Engineer: How can a small helical binder cover exposed hydrophobic side chains while accommodating the charged residues around them? That is the problem at this site on PilT, a bacterial twitching motility protein.

The target sequence is: MKLLLDTHVFLWLDEGAPGFPATVRESCESADNEVYLSVASVWEMQIKTMLGKLETRTPLQRMVAEYLPEKTFSILPIQLAHVWDLGTLPRLHGDPFDRMLISQARCEGLTLVTADETIRQYSVEVLWS

The starting minibinder, 72 residues long, is: GEEEEEEELKLAEQFLGMSYIFLWYRENSEDDEEDEEELEVMKENLREMFDENVEKFKNYPEVLKVFEKVMQ

A model of the two together, with the target as the first chain:
């Protein structure tokens, strides 16, 4: 599978949060799966860190860099196709970062890993439990 | 060279995508303090990114137009 993490899922995986479903964690850790973290999620985390609304285990840049050498996941850049698709999304979800994730997943054929039930209303494949 | 131009295009795409996230948020946000704080940080990040890359971005009229909207 090709998986795109939402921002909260990434944070839960990094923290080892106790409420995280074991089956989802296994899918994200499987060598058979390609796992992506979007630039949009990194930016969201940086904004919230700068505002003091998010505390990460280590400084965000270092935390992300620690995952790159192990190839646990790849960074997904934004492309113009994602931007154009974003303008087509109905106003079902108010989170601007999640809207970009939805568009990226649609354009790149990724399964979005998220607990957010509102996202299931879009034409996008979702993995949760 | 062609590699430098490809990297500039990718950077322009990142800036455009981030800018459209901001523009949509600003147009659709409710008037609360949390949204306003996030929008100000986003706007400052976009301004810094533009200023750091102005020599690259001046070759992309779409970037210049979108940045003008961001700063409105």
């Amino acid at each position: 599978m090709k998986l795109l993490l939402d921002t909260h899922v990434f944070l839960w995986l990094d923290e080892g949060a106790p409420g995280f479903p074991a089956t989802v964690r296994e899918s994200c850790e499987s060598a058979d799966n390609e796992v992506y973290l979007s630039v949009a999620s990194v930016w969201e985390m940086q904004i919230k860190t700068m505002l003091g609304k998010l505390e990460t285990r280590t400084p965000l840049q270092r935390m992300v860099a620690e995952y790159l050498p192990e190839k646990t996941f790849s960074i997904l850049p934004i492309q113009l196709a994602h931007v154009w698709d974003l303008g087509t999304l109905p106003r079902l979800h108010g989170d601007p970062f999640d809207r970009m994730l939805i568009s990226q997943a649609r354009c790149e054929g990724l399964t979005l890993v998220t607990a957010d039930e509102t996202i299931r209303q879009y034409s996008v494949e979702v993995l949760w439990s | 060279g062609e590699e430098e131009e490809e990297e500039e295009l990718k950077l322009a795409e990142q800036f455009l995508g981030m800018s459209y996230i901001f523009l949509w948020y600003r147009e659709n946000s409710e008037d609360d303090e949390e949204d306003e704080e996030e929008l100000e940080v986003m706007k400052e990040n976009l301004r810094e990114m533009f200023d750091e890359n102005v020599e690259k971005f001046k070759n992309y009229p779409e970037v210049l137009k979108v940045f003008e909207k961001v700063m409105q």

Analyst: Its first helix runs past target Leu80, Val83 and Pro96, its second past Ile47 and Leu51, and both meet Trp43. All structures and outcomes here are computed predictions, with no experimental check. Each candidate is built on and compared with the reference, the best design so far.

Engineer: What happens with Glu34→Tyr, in the binder's second helix?

Analyst: It is predicted to be neutral, so the reference stays. Glutamate forms a salt bridge with target Lys53, whereas tyrosine finds no lasting partner. Binder Asp35 pairs with that lysine instead, which may compensate.

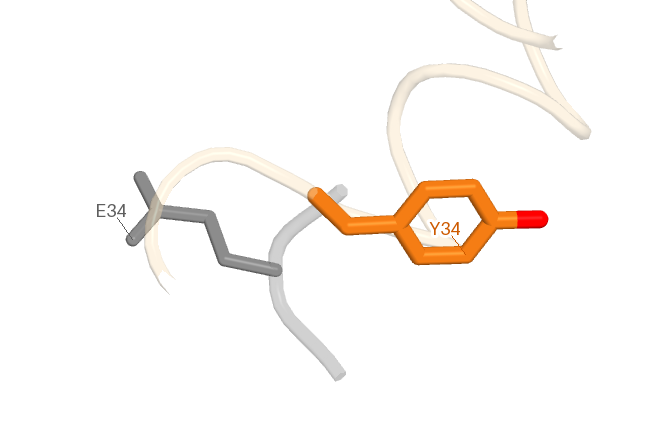
Glu34→Tyr, with the old binder overlaid on the new pose, the old side chain gray and the new orange; target residues, otherwise blue, are too distant to appear. Each close-up shows one of several predicted models, with close polar atoms joined by dashes; the text counts only contacts that most of the models share.

Engineer: And Glu38→Gly, a turn further along?

Analyst: That is predicted to be strongly deleterious. Glutamate lies against target Ile47 and Leu51, while glycine only grazes Leu51. Losing the side-chain carbons probably uncovers this hydrophobic surface, and glycine may also loosen the helix.

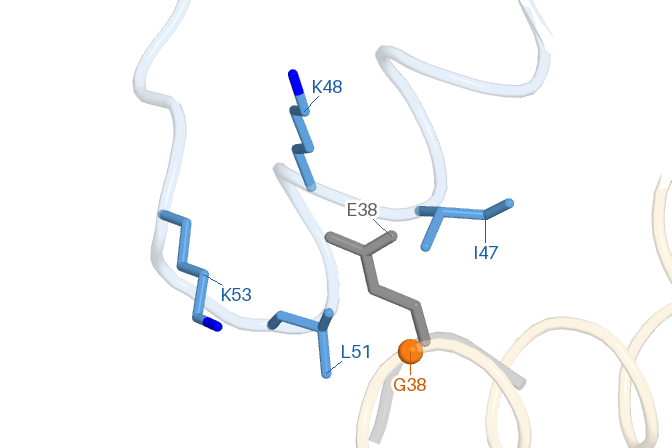
Glu38→Gly beside target Ile47, Lys48, Leu51 and Lys53.

Engineer: What about Leu16→Ile, in the first helix?

Analyst: This change is predicted to be beneficial, and the candidate becomes the reference. Leucine hardly reaches target Leu80, but isoleucine rests against it, although binder Gln14 loses its packing with target Ile78. Branching nearer the backbone may suit this nonpolar patch.

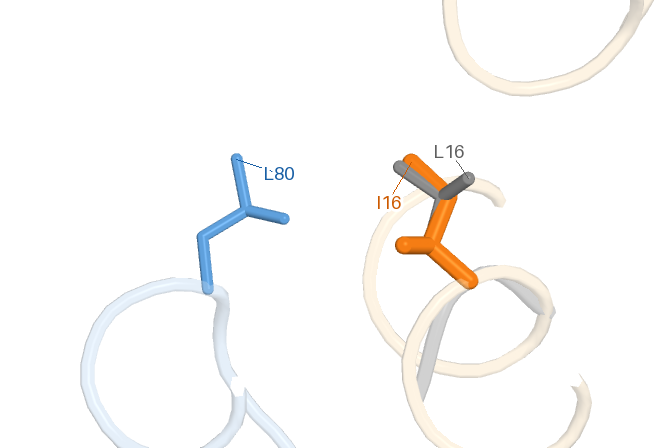
Leu16→Ile beside target Leu80.

Engineer: How does nearby Gln14→Leu fare?

Analyst: The prediction is neutral, and Gln14 stays. Glutamine contacts target Pro77, while leucine meets Val39 instead, apparently an even trade.

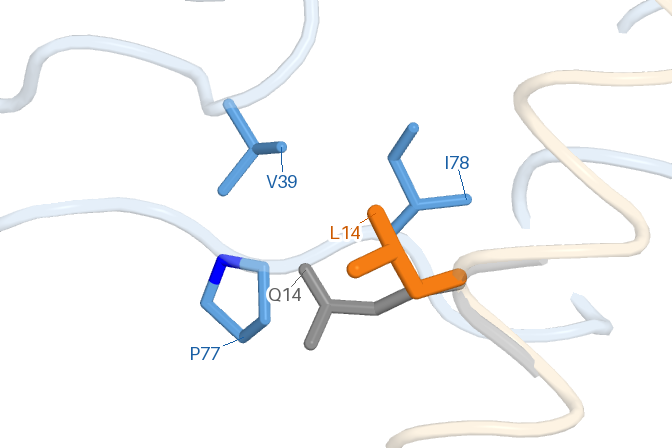
Gln14→Leu with target Val39, Pro77 and Ile78.

Engineer: Further along that helix, what does Trp24→Tyr do?

Analyst: It is predicted to be neutral and is not kept. Either ring lies against target Pro96 and Arg99. Tyrosine adds a hydrogen bond to the backbone of target His93, without evident gain.

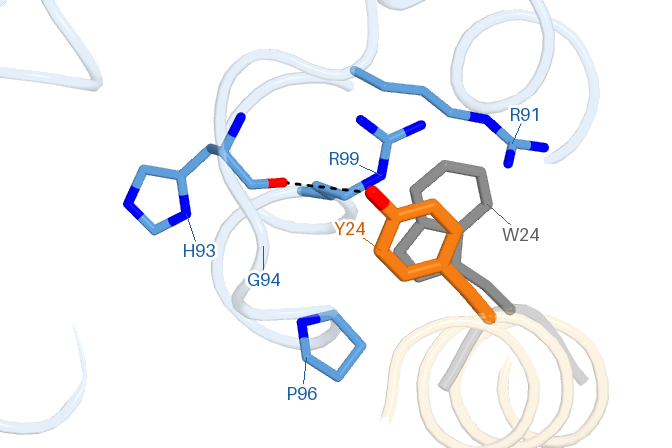
Trp24→Tyr near target His93, Pro96 and Arg99.

Engineer: And Ile21→Gln, a turn earlier?

Analyst: A strongly deleterious effect is predicted. Isoleucine sits among target Trp43, Pro96, Phe97 and Met100, and glutamine keeps only Phe97 and Met100. Binder Gln14 also loses target Pro77, and binder Glu38 loses target Leu51. A polar amide is probably costly to bury in this hydrophobic pocket.

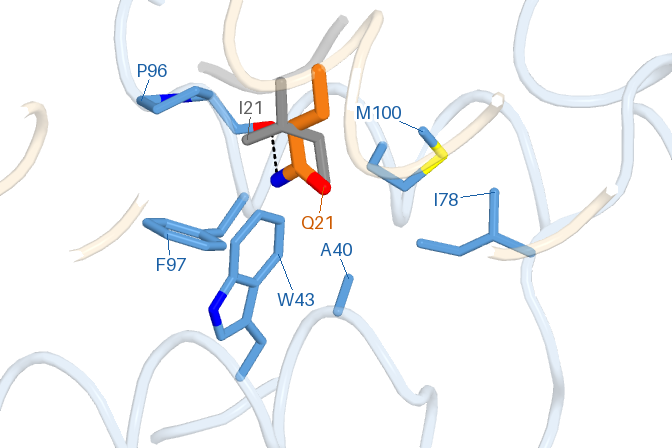
Ile21→Gln among target Trp43, Pro96, Phe97 and Met100.

Engineer: What follows from Leu46→Asp in the second helix?

Analyst: This candidate is predicted to be strongly deleterious. Leucine touches target Trp43, while aspartate holds no stable contact. Binder Glu38 loses target Ile47, though binder Gln14 regains target Ile78. A short, charged side chain seems a poor cover for the tryptophan ring.

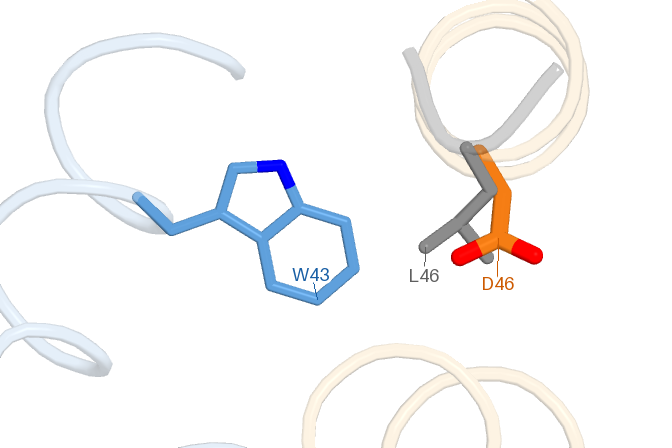
Leu46→Asp beside target Trp43.

Engineer: Back at binder position 38, what about Glu38→Tyr?

Analyst: It is predicted to be neutral, so glutamate remains. Tyrosine keeps target Ile47 and Leu51 and also reaches Lys48 and Lys53. Taken with glycine, this suggests that some side-chain bulk matters here, but extra contact need not help.

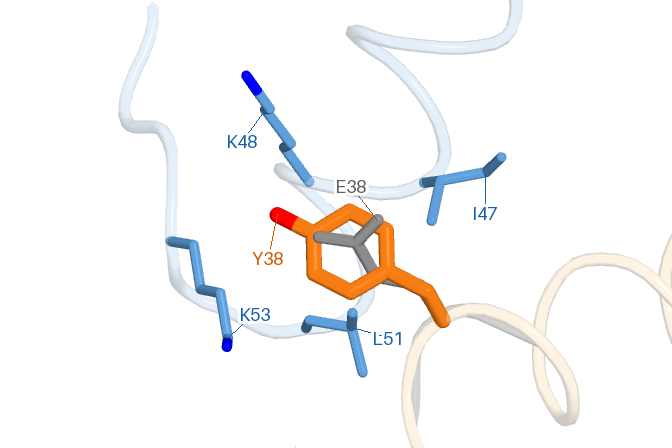
Glu38→Tyr with target Ile47, Lys48, Leu51 and Lys53.

Engineer: And Glu34→Gln?

Analyst: Neutral is again the prediction, and the reference stands. In this reference Glu34 only brushes target Lys53, as does glutamine, so removing the charge probably costs little.

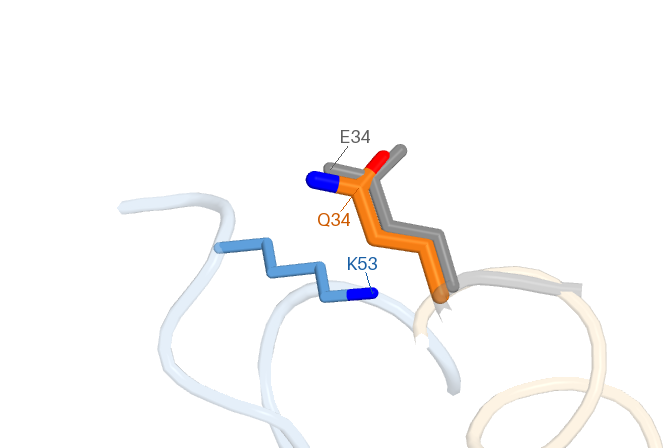
Glu34→Gln near target Lys53.

Engineer: Suppose Glu13→Tyr, Ile16→Leu, Ile21→Tyr and Glu38→Arg come together, across both helices?

Analyst: The combination is predicted to be strongly deleterious. In the reference, binder Glu13 meets target Gln79 and Leu80, and the other positions cover Leu80, the hydrophobic pocket, and Ile47 and Leu51. The candidate cannot be placed reliably, so its contacts are unknown. Tyrosine might crowd the pocket, but no single change can be blamed.

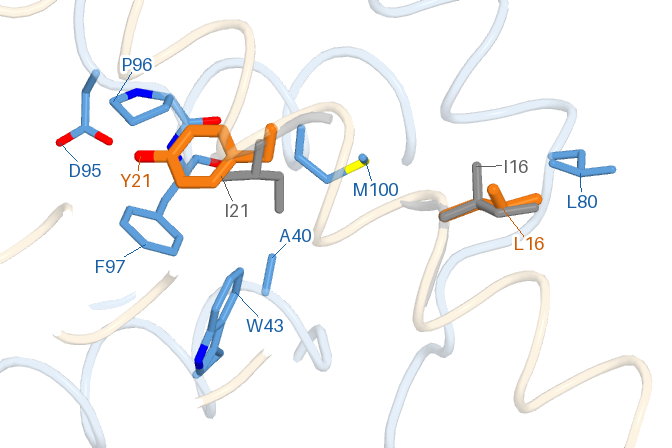
Ile21→Tyr and Ile16→Leu overlaid on the earlier pose, with target Trp43, Leu80, Pro96 and Phe97.

Engineer: What about Glu13→Asp, Ile21→Leu, Tyr25→Trp and Val41→Leu together?

Analyst: They are predicted to be deleterious. Binder Asp13 keeps target Leu80 but loses Gln79. Binder Leu21 retains the pocket contacts, Trp25 still meets target Pro96, and Leu41 still meets target Ile47, Met50 and Leu51. Binder Gln14 gains target Val39, while binder Glu37 loses its salt bridge to target Lys53. These largely similar contacts do not reveal the cause.

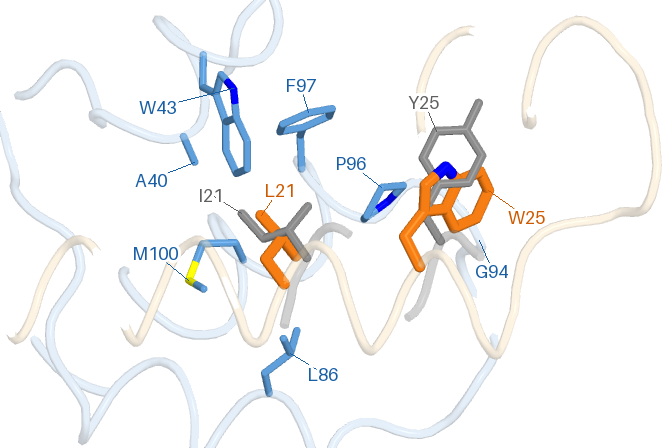
Ile21→Leu and Tyr25→Trp with target Trp43, Pro96, Phe97 and Met100.

Engineer: How does Leu46→Glu compare with the reference?

Analyst: It is predicted to be deleterious. Like leucine, glutamate reaches target Trp43, but binder Asn45 shifts its packing from that ring to target Ile47. Binder Glu37 loses its salt bridge, and Gln14 regains target Ile78. Glutamate's extra carbon may explain why it does less harm than aspartate, though neither acid matches leucine.

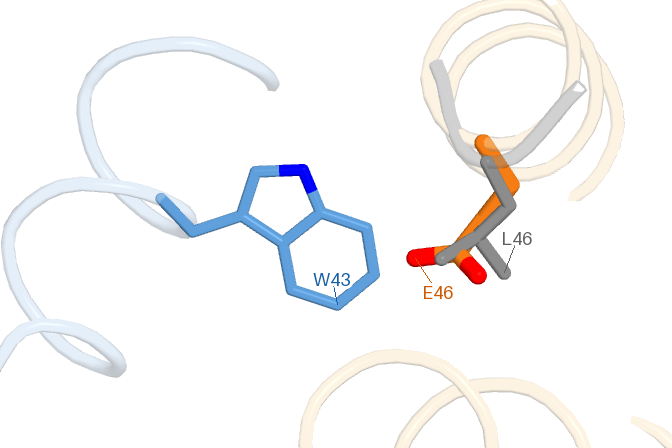
Leu46→Glu beside target Trp43.

Engineer: And Ile21→Glu?

Analyst: That change is predicted to be strongly deleterious. Isoleucine fills the pocket between target Trp43 and Phe97, whereas with glutamate no dependable binding arrangement emerges. The cost of burying a charge is a plausible reason.

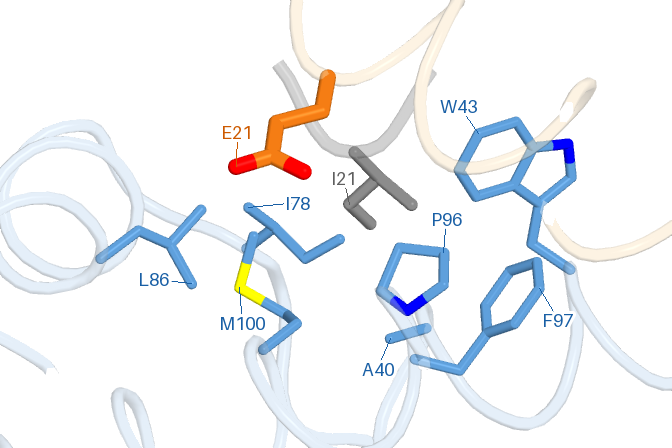
Ile21→Glu with target Trp43, Pro96, Phe97 and Met100.

Engineer: What does Glu34→Asp do?

Analyst: Its predicted effect is neutral, and it is not adopted. Aspartate turns a glancing contact with target Lys53 into a salt bridge. Exposed ion pairs compete with water, which may be why tyrosine, glutamine and aspartate all make little difference here.

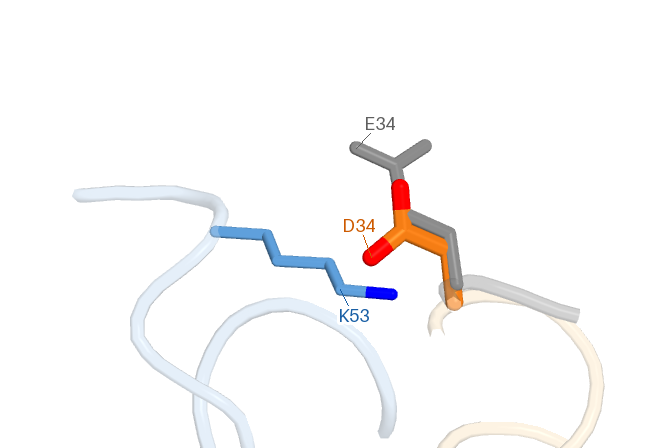
Glu34→Asp near target Lys53.

Engineer: How about combining Glu13→Tyr, Tyr20→Arg, Glu34→Asp and Glu37→Ile?

Analyst: This set is predicted to be deleterious. Binder Tyr13 keeps target Gln79 and Leu80, Arg20 keeps target Val83, and Asp34 only skims target Lys53. Binder Ile37 gives up the Lys53 salt bridge and most contact with target Leu51. Binder Ile16 moves from target Leu80 to Val83, and binder Asn45 stops packing against target Trp43. Since Asp34 alone is neutral, the other changes or their combination are likelier causes.

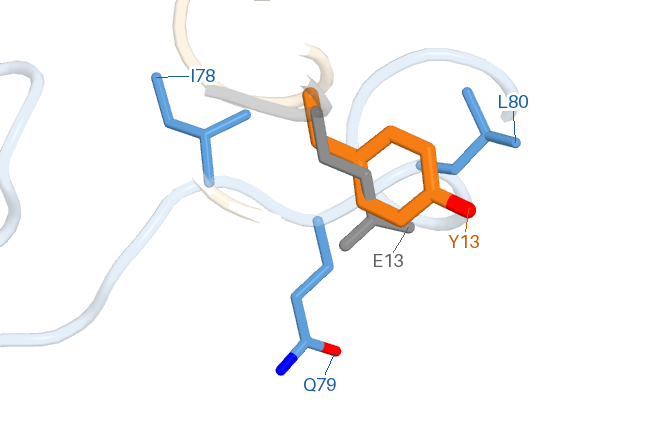
Glu13→Tyr with target Ile78, Gln79 and Leu80.

Engineer: And Asn45→Pro in the second helix?

Analyst: Proline is predicted to be strongly deleterious. Asparagine both packs against target Trp43 and hydrogen-bonds to it, while proline scarcely touches it. Binder Glu37 loses its salt bridge and Glu38 loses target Ile47, though Gln14 regains target Ile78. Lacking a backbone amide hydrogen, proline may also distort the helix.

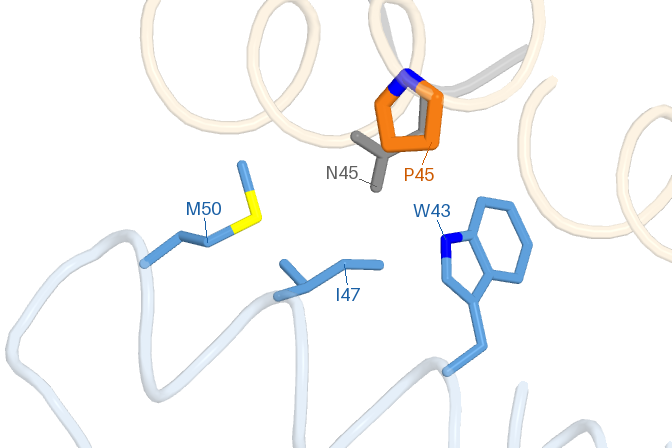
Asn45→Pro near target Trp43, Ile47 and Met50.

Engineer: What happens with Met18→Leu, Trp24→Phe, Tyr25→Ala and Asn45→Ser?

Analyst: Together they are predicted to be beneficial, giving a new reference. Binder Leu18 keeps target Trp43 and adds Ile78. Binder Phe24 keeps target Pro96 and Arg99 and adds Arg91 and Gly94. Despite being smaller, Ala25 still meets target Pro96, and Ser45 preserves both the packing and the hydrogen bond with target Trp43.

Elsewhere, binder Gln14 gains target Ile78, Ile16 gains target Val83, and Glu27 forms a salt bridge with target Arg91. Binder Glu37 loses its bridge and Glu38 loses target Ile47. Smaller side chains may let the helices settle better, but the credit belongs to the whole set.

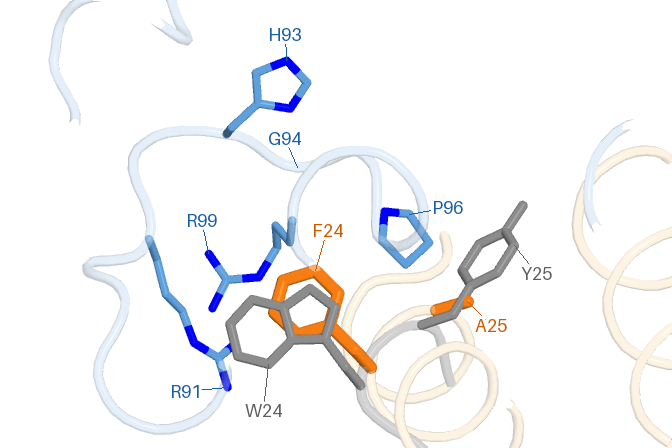
Trp24→Phe and Tyr25→Ala with target Arg91, Gly94, Pro96 and Arg99.

Engineer: On that reference, what about Tyr20→Gln in the first helix?

Analyst: It is predicted to be neutral, so tyrosine stays. The ring rests on target Val83, while glutamine only brushes Val83 and Leu86, suggesting that this packing is dispensable.

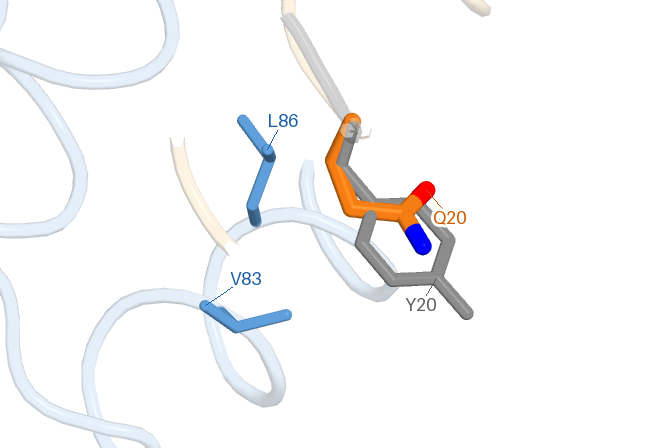
Tyr20→Gln near target Val83 and Leu86.

Engineer: Which design is best overall?

Analyst: The one carrying Leu16→Ile, Met18→Leu, Trp24→Phe, Tyr25→Ala and Asn45→Ser. It is predicted to be far better than the start, with a confidently modelled interface.

Its sequence is: GEEEEEEELKLAEQFIGLSYIFLFARENSEDDEEDEEELEVMKESLREMFDENVEKFKNYPEVLKVFEKVMQ

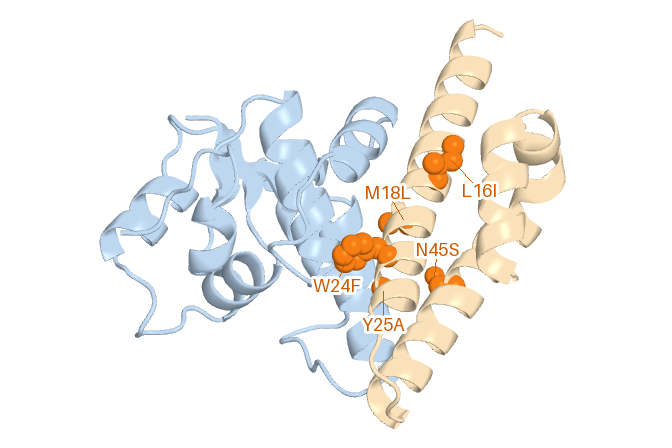
The final complex, with the target pale blue, the binder pale orange and side chains that differ from the start as orange spheres.

Engineer: So what does this target want from a binder?

Analyst: The predictions favor a hydrophobic core around target Trp43 and Phe97, with binder Ile21 in the pocket and Leu18, Met42 and Leu46 against the tryptophan. A small polar residue at binder position 45 supplies a hydrogen bond there. On the flanks, they favor binder Ile16 against target Leu80 and a substantial side chain at 38, alongside Val41, over target Leu51. Binder Leu18, Phe24, Ala25 and Ser45 are supported only as a group.

Binder positions 14, 20 and 34 appear more tolerant, and an added peripheral salt bridge or hydrogen bond need not help. The predictions argue against polar or charged residues at binder position 21, acids at 46, glycine at 38 and proline at 45.